Tuning an antibody against a 10 kDa chaperonin

The target is a protein from Actinomycetes, listed as a 10 kDa chaperonin, and the sequence here may be just one domain of it. The binding site consists mostly of loops, with a few neighboring strands, and is rich in acidic side chains.

Target sequence: MARSEITAQPTSARDGLELSFESANADGNSVANTGQQVTVVRSSASSDRLVTQVTGGVVRGLALNDPDVTVPAGSTVVLGPWPTIYNQDDGTVHLDYDDETSLEVAVIEVG

Starting antibody Fv: VH: QVQLKQSGPGLVQPSQSLSITCTVSGFSLSDQRVHWVRQSPGKGLEWLGVILPRGRVKYNTPFTSRLSINKDNSKSQVFFKMNSLQSNDTAIYYCARLTLNRDESESYWGQGTLVTVSA VL: DILLTQSPVILSVSPGERVSFSCRASQSVDDYLHWYQQRTNGSPRLLIKYASELVSGIPSRFSGSGSGTDFTLSINSVESEDIADYYCQQKHDGIITFGAGTKLELK

Here is the predicted structure of the unmutated complex.
């Protein structure tokens, strides 16, 4: 069982971006992080959800904290951009959910 | 290969605490959540709670006051403790990895721990 | 909590017959409904996920259908190894509940 990779969607000044969402994965999601991306989390849930950015970084022998973001019921929240110090060793950021049901996720490359 | 192996007692006297250790292999507790479920003749399968990769726990409401789930990632162990057992707590207790995704889904269950609370 | 009501309590059939198991939810669970098999002295085994998706390694004689509140598990030709208890399970909003089960036995 593995995280699902989300491919970032580039913006276009001329055509815009018709944003494409995919269901949040129960084992979490990953996305290659350039430091110039935002993640959109859209909820159709009746209760709040918690999204955690799981850090892989260790600074001077200490693990970085994993920031949590609340996605209120029925809302859409934009996360990031995250500095690349949050990247796992493979250059991705990891997203974990306390409850993935009724969540959809999209990643936008801004740059 | 994914395995969950349970320990803990077979007989418990009323008002005592139940402790079960679930030792996992084939996956990391820092990556996967572990659920606890019990099964009894009177109530069937009953979800008790879950511990998430980062240590957050959620308990089924009736058990909130007497259930504690903890883990040690480095030992690959999940610890289940329930206090104040009564006869209606007699059941088979399972730890389980219940991760369901639309593209890939698996369920792995421990062998179960039969707990009998004597009258 | 979402109540899952399974019927009938017991199904008695002959080998080769088609059987259906019913699960009704007290409120919509969309397609977040899953089916498990449990043989005597065994742990539950996942058969069907998301109402209708057959899990890898499960025989094709098993199928699932339904959405919302009414769900069905079917075996199109029962074999002796299918003698077991069958449970539906939901996780719609972070809360897991199970039905009381249906026992399948051979005549």
């Amino acid at each position: 069982m593995a995280r699902s990779e989300i491919t970032a969607q580039p913006t276009s000044a001329r055509d815009g971006l018709e944003l494409s969402f995919e269901s949040a994965n129960a084992d979490g999601n990953s996305v290659a992080n350039t430091g110039q991306q935002v993640t959109v989390v859209r909820s159709s849930a009746s209760s709040d959800r918690l999204v955690t950015q799981v850090t892989g970084g260790v600074v001077r022998g200490l693990a970085l904290n994993d920031p949590d973001v609340t996605v209120p019921a029925g809302s859409t929240v934009v996360l990031g951009p995250w500095p690349t110090i949050y990247n796992q060793d493979d250059g991705t950021v990891h997203l974990d959910y306390d409850d993935e049901t009724s969540l959809e996720v999209a990643v936008i490359e801004v740059g | 290969q994914v395995q969950l192996k349970q320990s803990g007692p077979g007989l418990v006297q009323p008002s005592q605490s139940l402790s079960i250790t679930c030792t996992v292999s084939g996956f990391s507790l820092s990556d996967q959540r572990v659920h606890w479920v019990r099964q009894s003749p009177g109530k069937g399968l009953e979800w008790l709670g879950v511990i998430l990769p980062r240590g957050r726990v959620k308990y089924n409401t009736p058990f909130t006051s007497r259930l504690s789930i903890n883990k040690d990632n480095s030992k690959s162990q999940v610890f289940f403790k329930m206090n104040s057992l009564q006869s209606n707590d007699t059941a088979i207790y399972y730890c389980a990895r219940l991760t369901l995704n639309r593209d890939e889904s698996e369920s792995y269950w421990g062998q179960g721990t039969l707990v009998t609370v004597s009258a | 909590d979402i109540l899952l009501t399974q019927s009938p309590v017991i199904l008695s059939v002959s080998p080769g017959e088609r059987v259906s198991f019913s699960c009704r939810a007290s409120q919509s669970v969309d397609d977040y409904l899953h089916w498990y098999q449990q043989r005597t002295n065994g742990s539950p085994r996942l058969l069907i996920k998301y109402a209708s998706e057959l899990v890898s390694g499960i025989p094709s004689r098993f199928s699932g259908s339904g959405s919302g509140t009414d769900f069905t598990l079917s075996i199109n030709s029962v074999e002796s190894e299918d003698i077991a208890d069958y449970y539906c399970q939901q996780k719609h909003d972070g809360i897991i509940t199970f039905g009381a089960g249906t026992k399948l036995e051979l005549k």

Heavy-chain residues carry the prefix H:, light-chain residues carry L:, and target residues have no prefix. Numbering runs sequentially along each chain instead of following an antibody scheme. All structures and binding effects here are computed predictions, not experimental measurements. Each round modifies the incumbent, the best design so far, and is compared with it.

1. Problem: What happens with R to P at position H:54, in CDR-H2, plus D to Y at position L:93, in CDR-L3? Solution: The pair is predicted to bind worse. In the incumbent, H:R54 forms a salt bridge with D66, while L:D93 hydrogen-bonds to S46 and S47 and pairs with R49, though it sits near the like-charged D99. The variant cannot be placed reliably on the target, and either lost charge could be responsible.

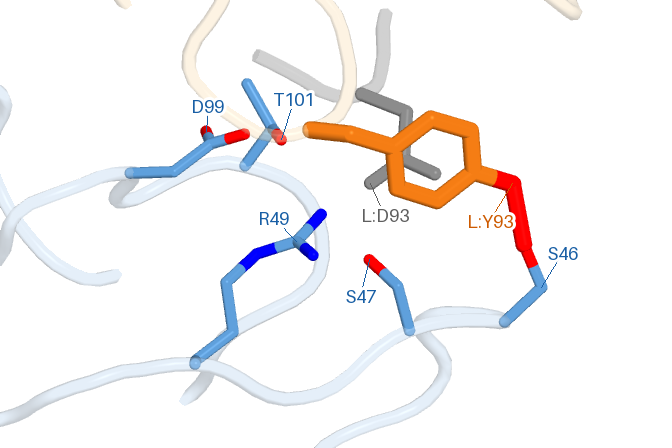
D to Y at position L:93 near S46, S47, R49 and D99, with the old side chain gray, the new one orange and target residues blue. In every panel, a dashed line is a polar contact in that particular model; the text follows the consensus of the predictions, so the two can differ.

2. Problem: How about D to P at position L:93 with G to L at position L:94? Solution: The calculation disfavors this pair and finds no dependable binding geometry. Proline removes the aspartate's polar group, and leucine adds bulk where L:G94 makes a backbone hydrogen bond to D99. Either might distort the loop.

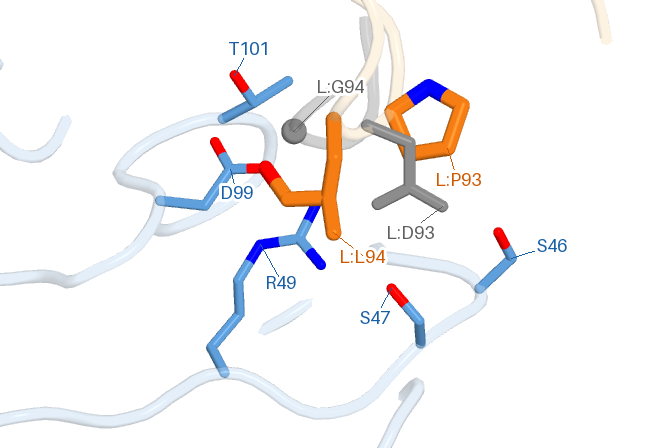
D to P at position L:93 and G to L at position L:94, with S46, S47, R49 and D99.

3. Problem: What does D to W at position L:93 do alone? Solution: It is predicted to bind worse, with an uncertain placement. This isolates position L:93 and suggests that the polar patch around S47 suits a small hydrogen-bonding side chain better than a ring, as the tyrosine and proline variants also hint.

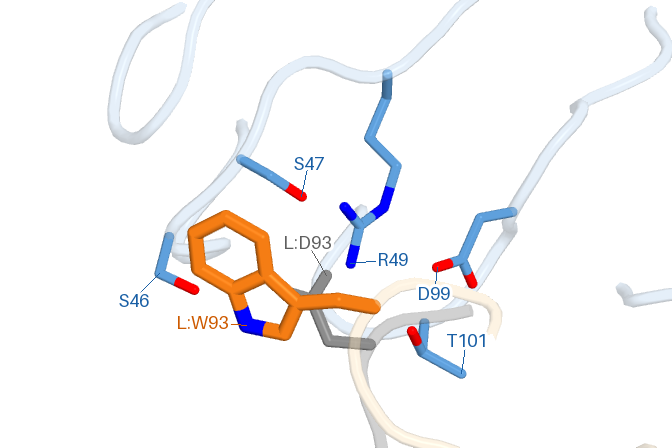
D to W at position L:93, overlaid on the earlier design's pose beside S46, S47, R49 and D99.

4. Problem: In CDR-H3, what follows from N to G at position H:101 and E to K at position H:106? Solution: Predicted binding is worse. H:N101 rests against A26 and hydrogen-bonds to its backbone and to D27, work that glycine has no side chain for. H:E106 has no lasting target contact, but its charge reversal could still matter. No trustworthy complex emerges.

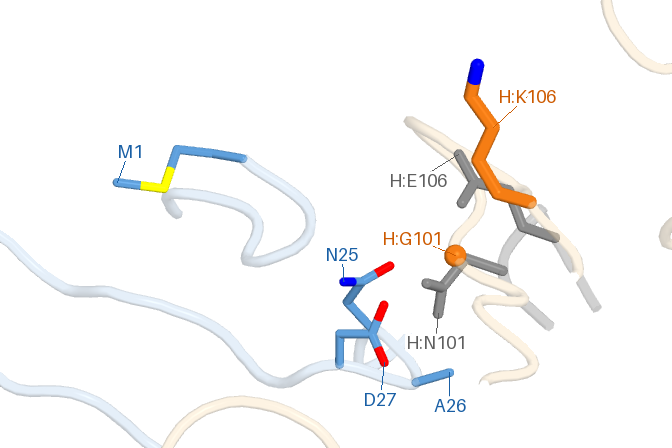
N to G at position H:101 and E to K at position H:106, with M1, N25, A26 and D27.

5. Problem: How do L to Y at position H:52 and L to H at position H:100 fare? Solution: Together they are disfavored by the calculation. H:L52 in CDR-H2 lies against D98, and H:L100 in CDR-H3 only grazes A26 and E100. The rings may fit these spaces poorly, but the variant's position is too uncertain to tell.

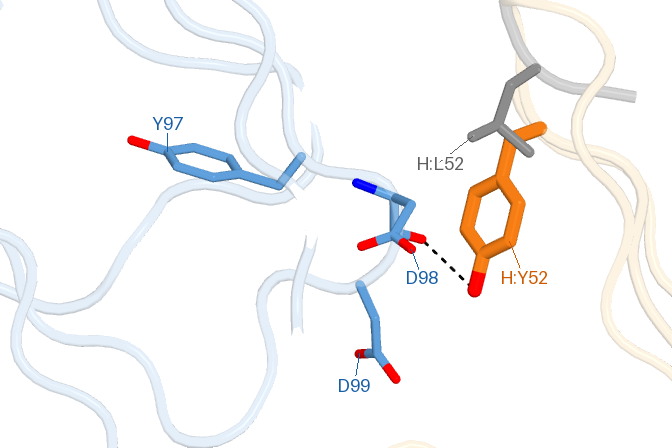
L to Y at position H:52, near Y97, D98 and D99.

6. Problem: What about N to T at position H:101 with D to Q at position H:103? Solution: The variant is predicted to bind worse and has no well-defined placement. H:D103 makes no consistent contact, so suspicion falls on H:101, where the shorter threonine may miss A26 and D27. That fits the glycine result, although neither substitution is tested alone.

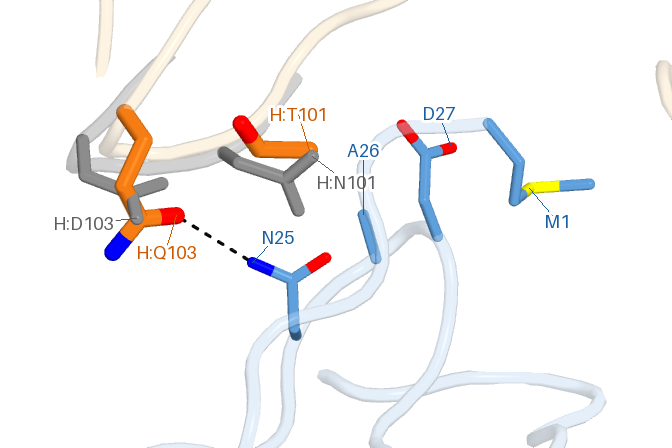
N to T at position H:101 and D to Q at position H:103, with M1, N25, A26 and D27.

7. Problem: What comes of Q to Y at position H:32, in CDR-H1, plus H to N at position L:92, in CDR-L3? Solution: The pair is predicted to bind better and becomes the incumbent. Glutamine only brushes M1 and D27, whereas tyrosine lies against A2 and D27 and hydrogen-bonds to the A2 backbone. L:N92 loses the backbone bond to T101 and merely skims R49 and D99. Elsewhere, H:T99 gains a hydrogen bond to D27, and L:K91 and the L:D93 backbone engage D99, while L:D93 lets go of S46 and R49. The ring's broader surface is a plausible cause, but the credit belongs to the pair.

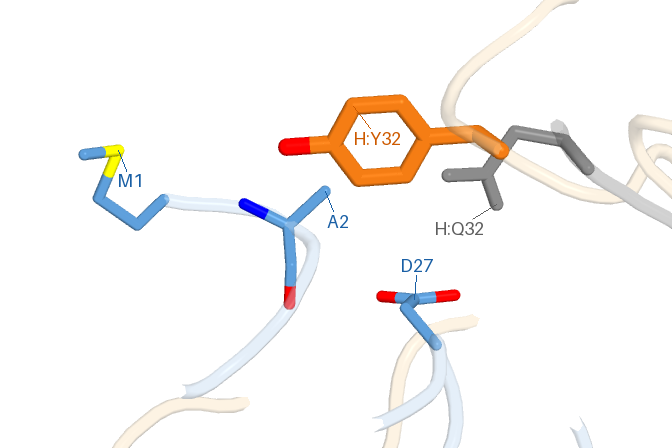
Q to Y at position H:32, with M1, A2 and D27.

8. Problem: What is the effect of R to M at position H:56, in CDR-H2? Solution: The calculation disfavors it. Methionine settles against D98, but arginine's salt bridge with D68 is gone. A neutral contact is apparently a poor trade for a charge pair on this acidic surface.

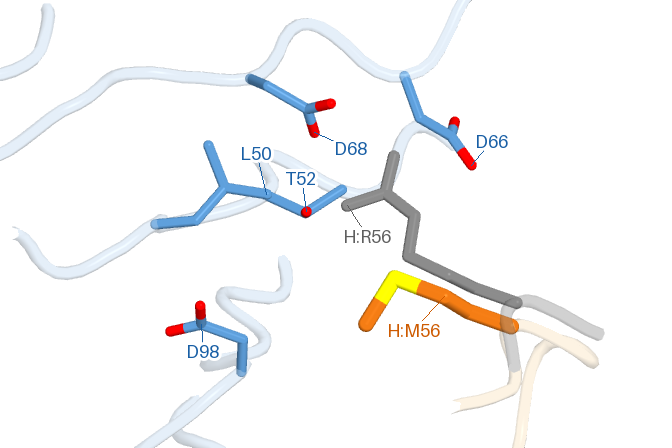
R to M at position H:56, with L50, T52, D66, D68 and D98.

9. Problem: How does T to H at position H:99, in CDR-H3, combine with K to N at position L:91, in CDR-L3? Solution: Predicted binding is far worse, with no reliable arrangement of the complex. H:T99 hydrogen-bonds to D27, and L:K91 runs along D99 and T101 and forms a salt bridge with E100. Histidine may crowd the first spot, while asparagine lacks the reach and charge for the second.

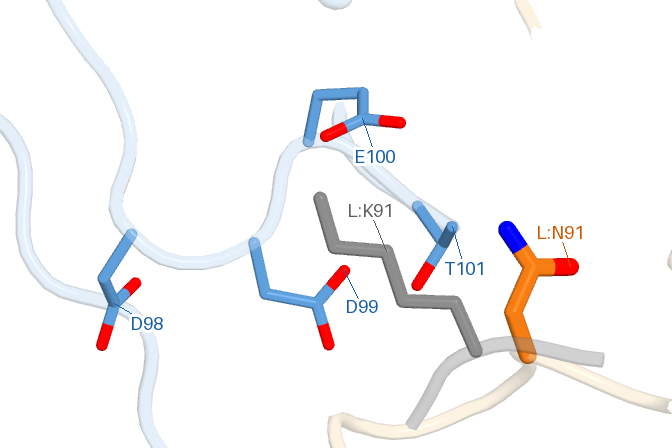
K to N at position L:91, with D98, D99, E100 and T101.

10. Problem: And T to S at position H:99 by itself? Solution: This is predicted to bind far better, so it takes over as the incumbent. Serine keeps the hydrogen bond to D27, while H:D31 gains a salt bridge with R3 and H:L52 comes to rest against D98. Dropping a methyl group may let neighboring loops seat more closely, which would also fit the histidine result.

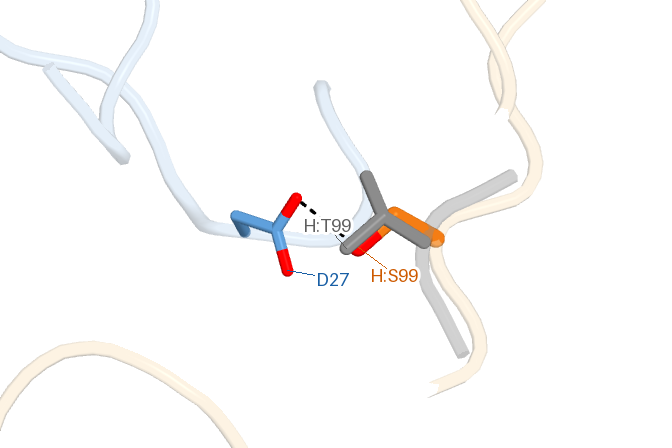
T to S at position H:99, beside D27.

11. Problem: What happens with Y to K at position L:32, in CDR-L1, and K to R at position L:91? Solution: The calculation strongly disfavors them and cannot settle on a binding mode. L:Y32 covers T101 and S102 and hydrogen-bonds to the S102 backbone; lysine lacks its flat face. Arginine keeps the charge at L:91 but changes the shape. Extra positive charge evidently does not suffice, even on an acidic target.

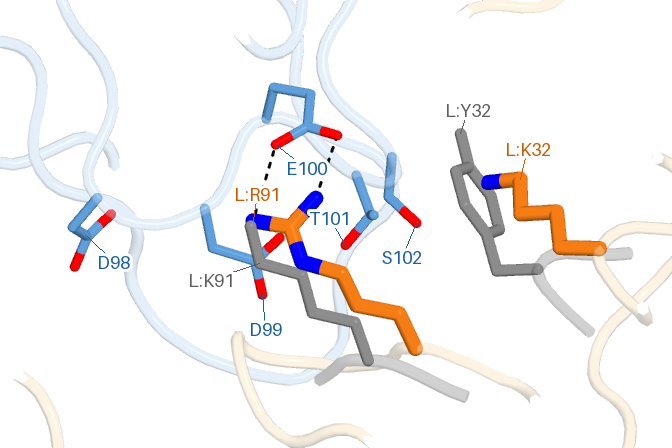
K to R at position L:91 and Y to K at position L:32, with D99, E100, T101 and S102.

12. Problem: What does R to Q at position H:102, in CDR-H3, do? Solution: It is predicted to bind far worse. Arginine makes only glancing contact with S23, and glutamine has no persistent partner. H:N101 exchanges its bond to the A26 backbone for one to the A2 backbone, and the H:S30 backbone gains a bond to R3. These shifts hardly explain so large a loss; arginine may support the loop's shape or supply longer-range attraction.

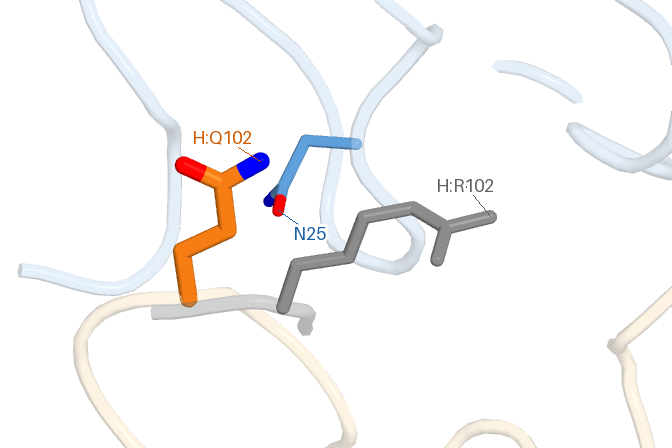
R to Q at position H:102 near N25, with the old binder overlaid on the new pose.

13. Problem: How do R to H at position H:33, in CDR-H1, and Y to W at position L:32 perform? Solution: The pair is strongly disfavored by the calculation. H:R33 hydrogen-bonds to the backbones of Y97 and D98, but histidine only just reaches A26 and Y97. Tryptophan still covers T101 and S102, without the hydrogen bond. The H:D31 salt bridge with R3 also goes, although H:Y32 picks up a bond to the A2 backbone. Lost polar contacts on both chains probably outweigh that gain.

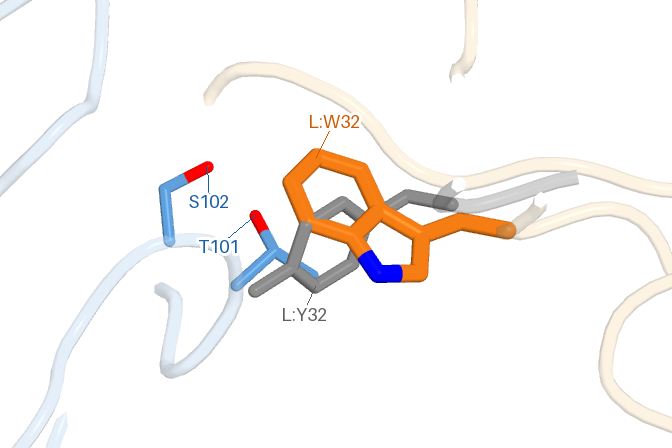
Y to W at position L:32, with T101 and S102.

14. Problem: What about R to K at position H:33 with P to Q at position H:53, in CDR-H2? Solution: Predicted binding is better, and this becomes the incumbent. Lysine keeps the bond to the Y97 backbone, trades D98's for A26's, and adds a salt bridge with E100. Glutamine hydrogen-bonds to the D27 backbone, where proline had no regular contact, and the H:S30 backbone bonds to R3. Both substitutions add polar contacts, so either or both may contribute.

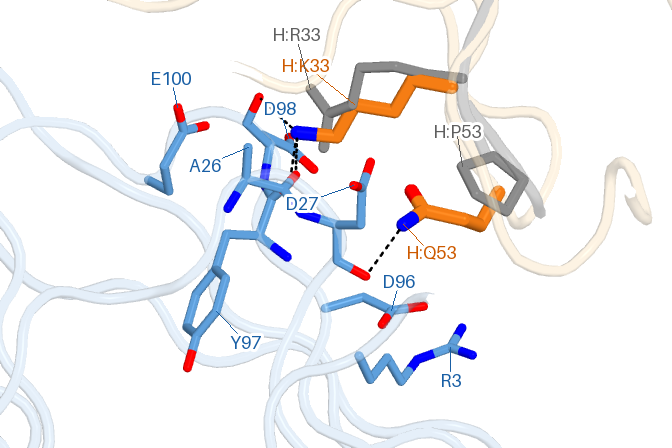
R to K at position H:33 and P to Q at position H:53, with A26, D27, Y97, D98 and E100.

15. Problem: What follows from D to N at position H:31, in CDR-H1? Solution: Predicted binding is about the same, and the incumbent stays. Aspartate lies against A2 and forms a salt bridge with R3, while asparagine offers R3 a hydrogen bond. A neutral polar partner seems sufficient here.

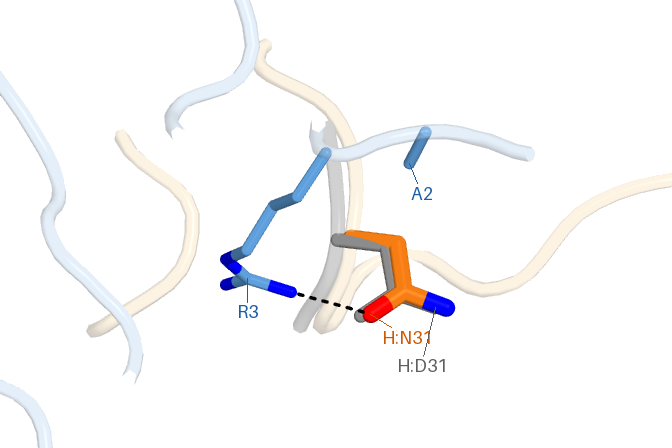
D to N at position H:31, with A2 and R3.

16. Problem: How does S to N at position H:30, in CDR-H1, fare? Solution: The calculation is essentially indifferent, so the incumbent is kept. Both residues bond to R3 through their own backbone, which probably explains why the side chain matters little.

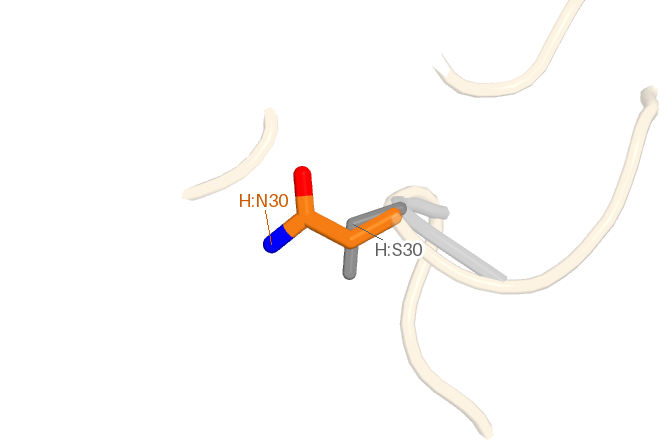
S to N at position H:30, with no target residue close enough to be drawn.

The best design is the one from round 14. It carries Q to Y at position H:32, R to K at position H:33, P to Q at position H:53, T to S at position H:99 and H to N at position L:92. It is predicted to bind far better than the start, with a confidently modelled interface.

Final antibody Fv: VH: QVQLKQSGPGLVQPSQSLSITCTVSGFSLSDYKVHWVRQSPGKGLEWLGVILQRGRVKYNTPFTSRLSINKDNSKSQVFFKMNSLQSNDTAIYYCARLSLNRDESESYWGQGTLVTVSA VL: DILLTQSPVILSVSPGERVSFSCRASQSVDDYLHWYQQRTNGSPRLLIKYASELVSGIPSRFSGSGSGTDFTLSINSVESEDIADYYCQQKNDGIITFGAGTKLELK

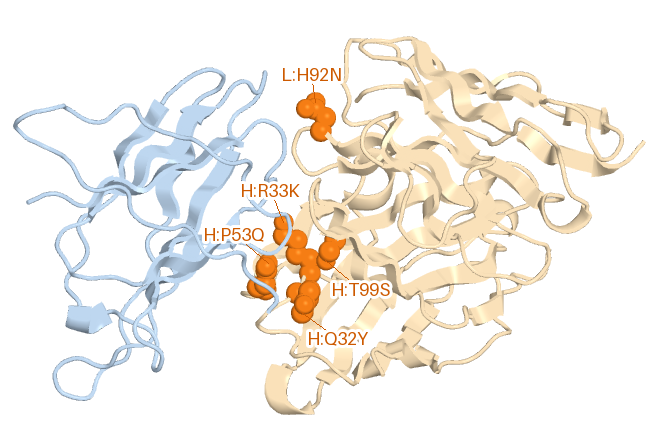
The final complex, with the target pale blue, the binder pale orange and side chains that differ from the start as orange spheres.

So what does this target want? The predictions favor long, positive side chains aimed at particular acids: H:K33 and L:K91 at E100, H:R54 at D66, and H:R56 at D68 and D98. Around N25 to D27 they favor polar partners, namely H:N101, H:Q53 and especially the small H:S99. Tyrosines cover A2 and D27 from H:32, and T101 and S102 from L:32, while H:L52 rests against D98 and the compact L:D93 and L:G94 bond to D99 through their backbones. H:30 and H:31 tolerate asparagine.

The predictions argue against a ring at L:93, methionine at H:56, and giving up H:R102 despite its sparse contacts. With less certainty, since these substitutions come in pairs, they also discourage shortening H:N101, placing histidine at H:33 or H:99, and replacing L:Y32 or L:K91.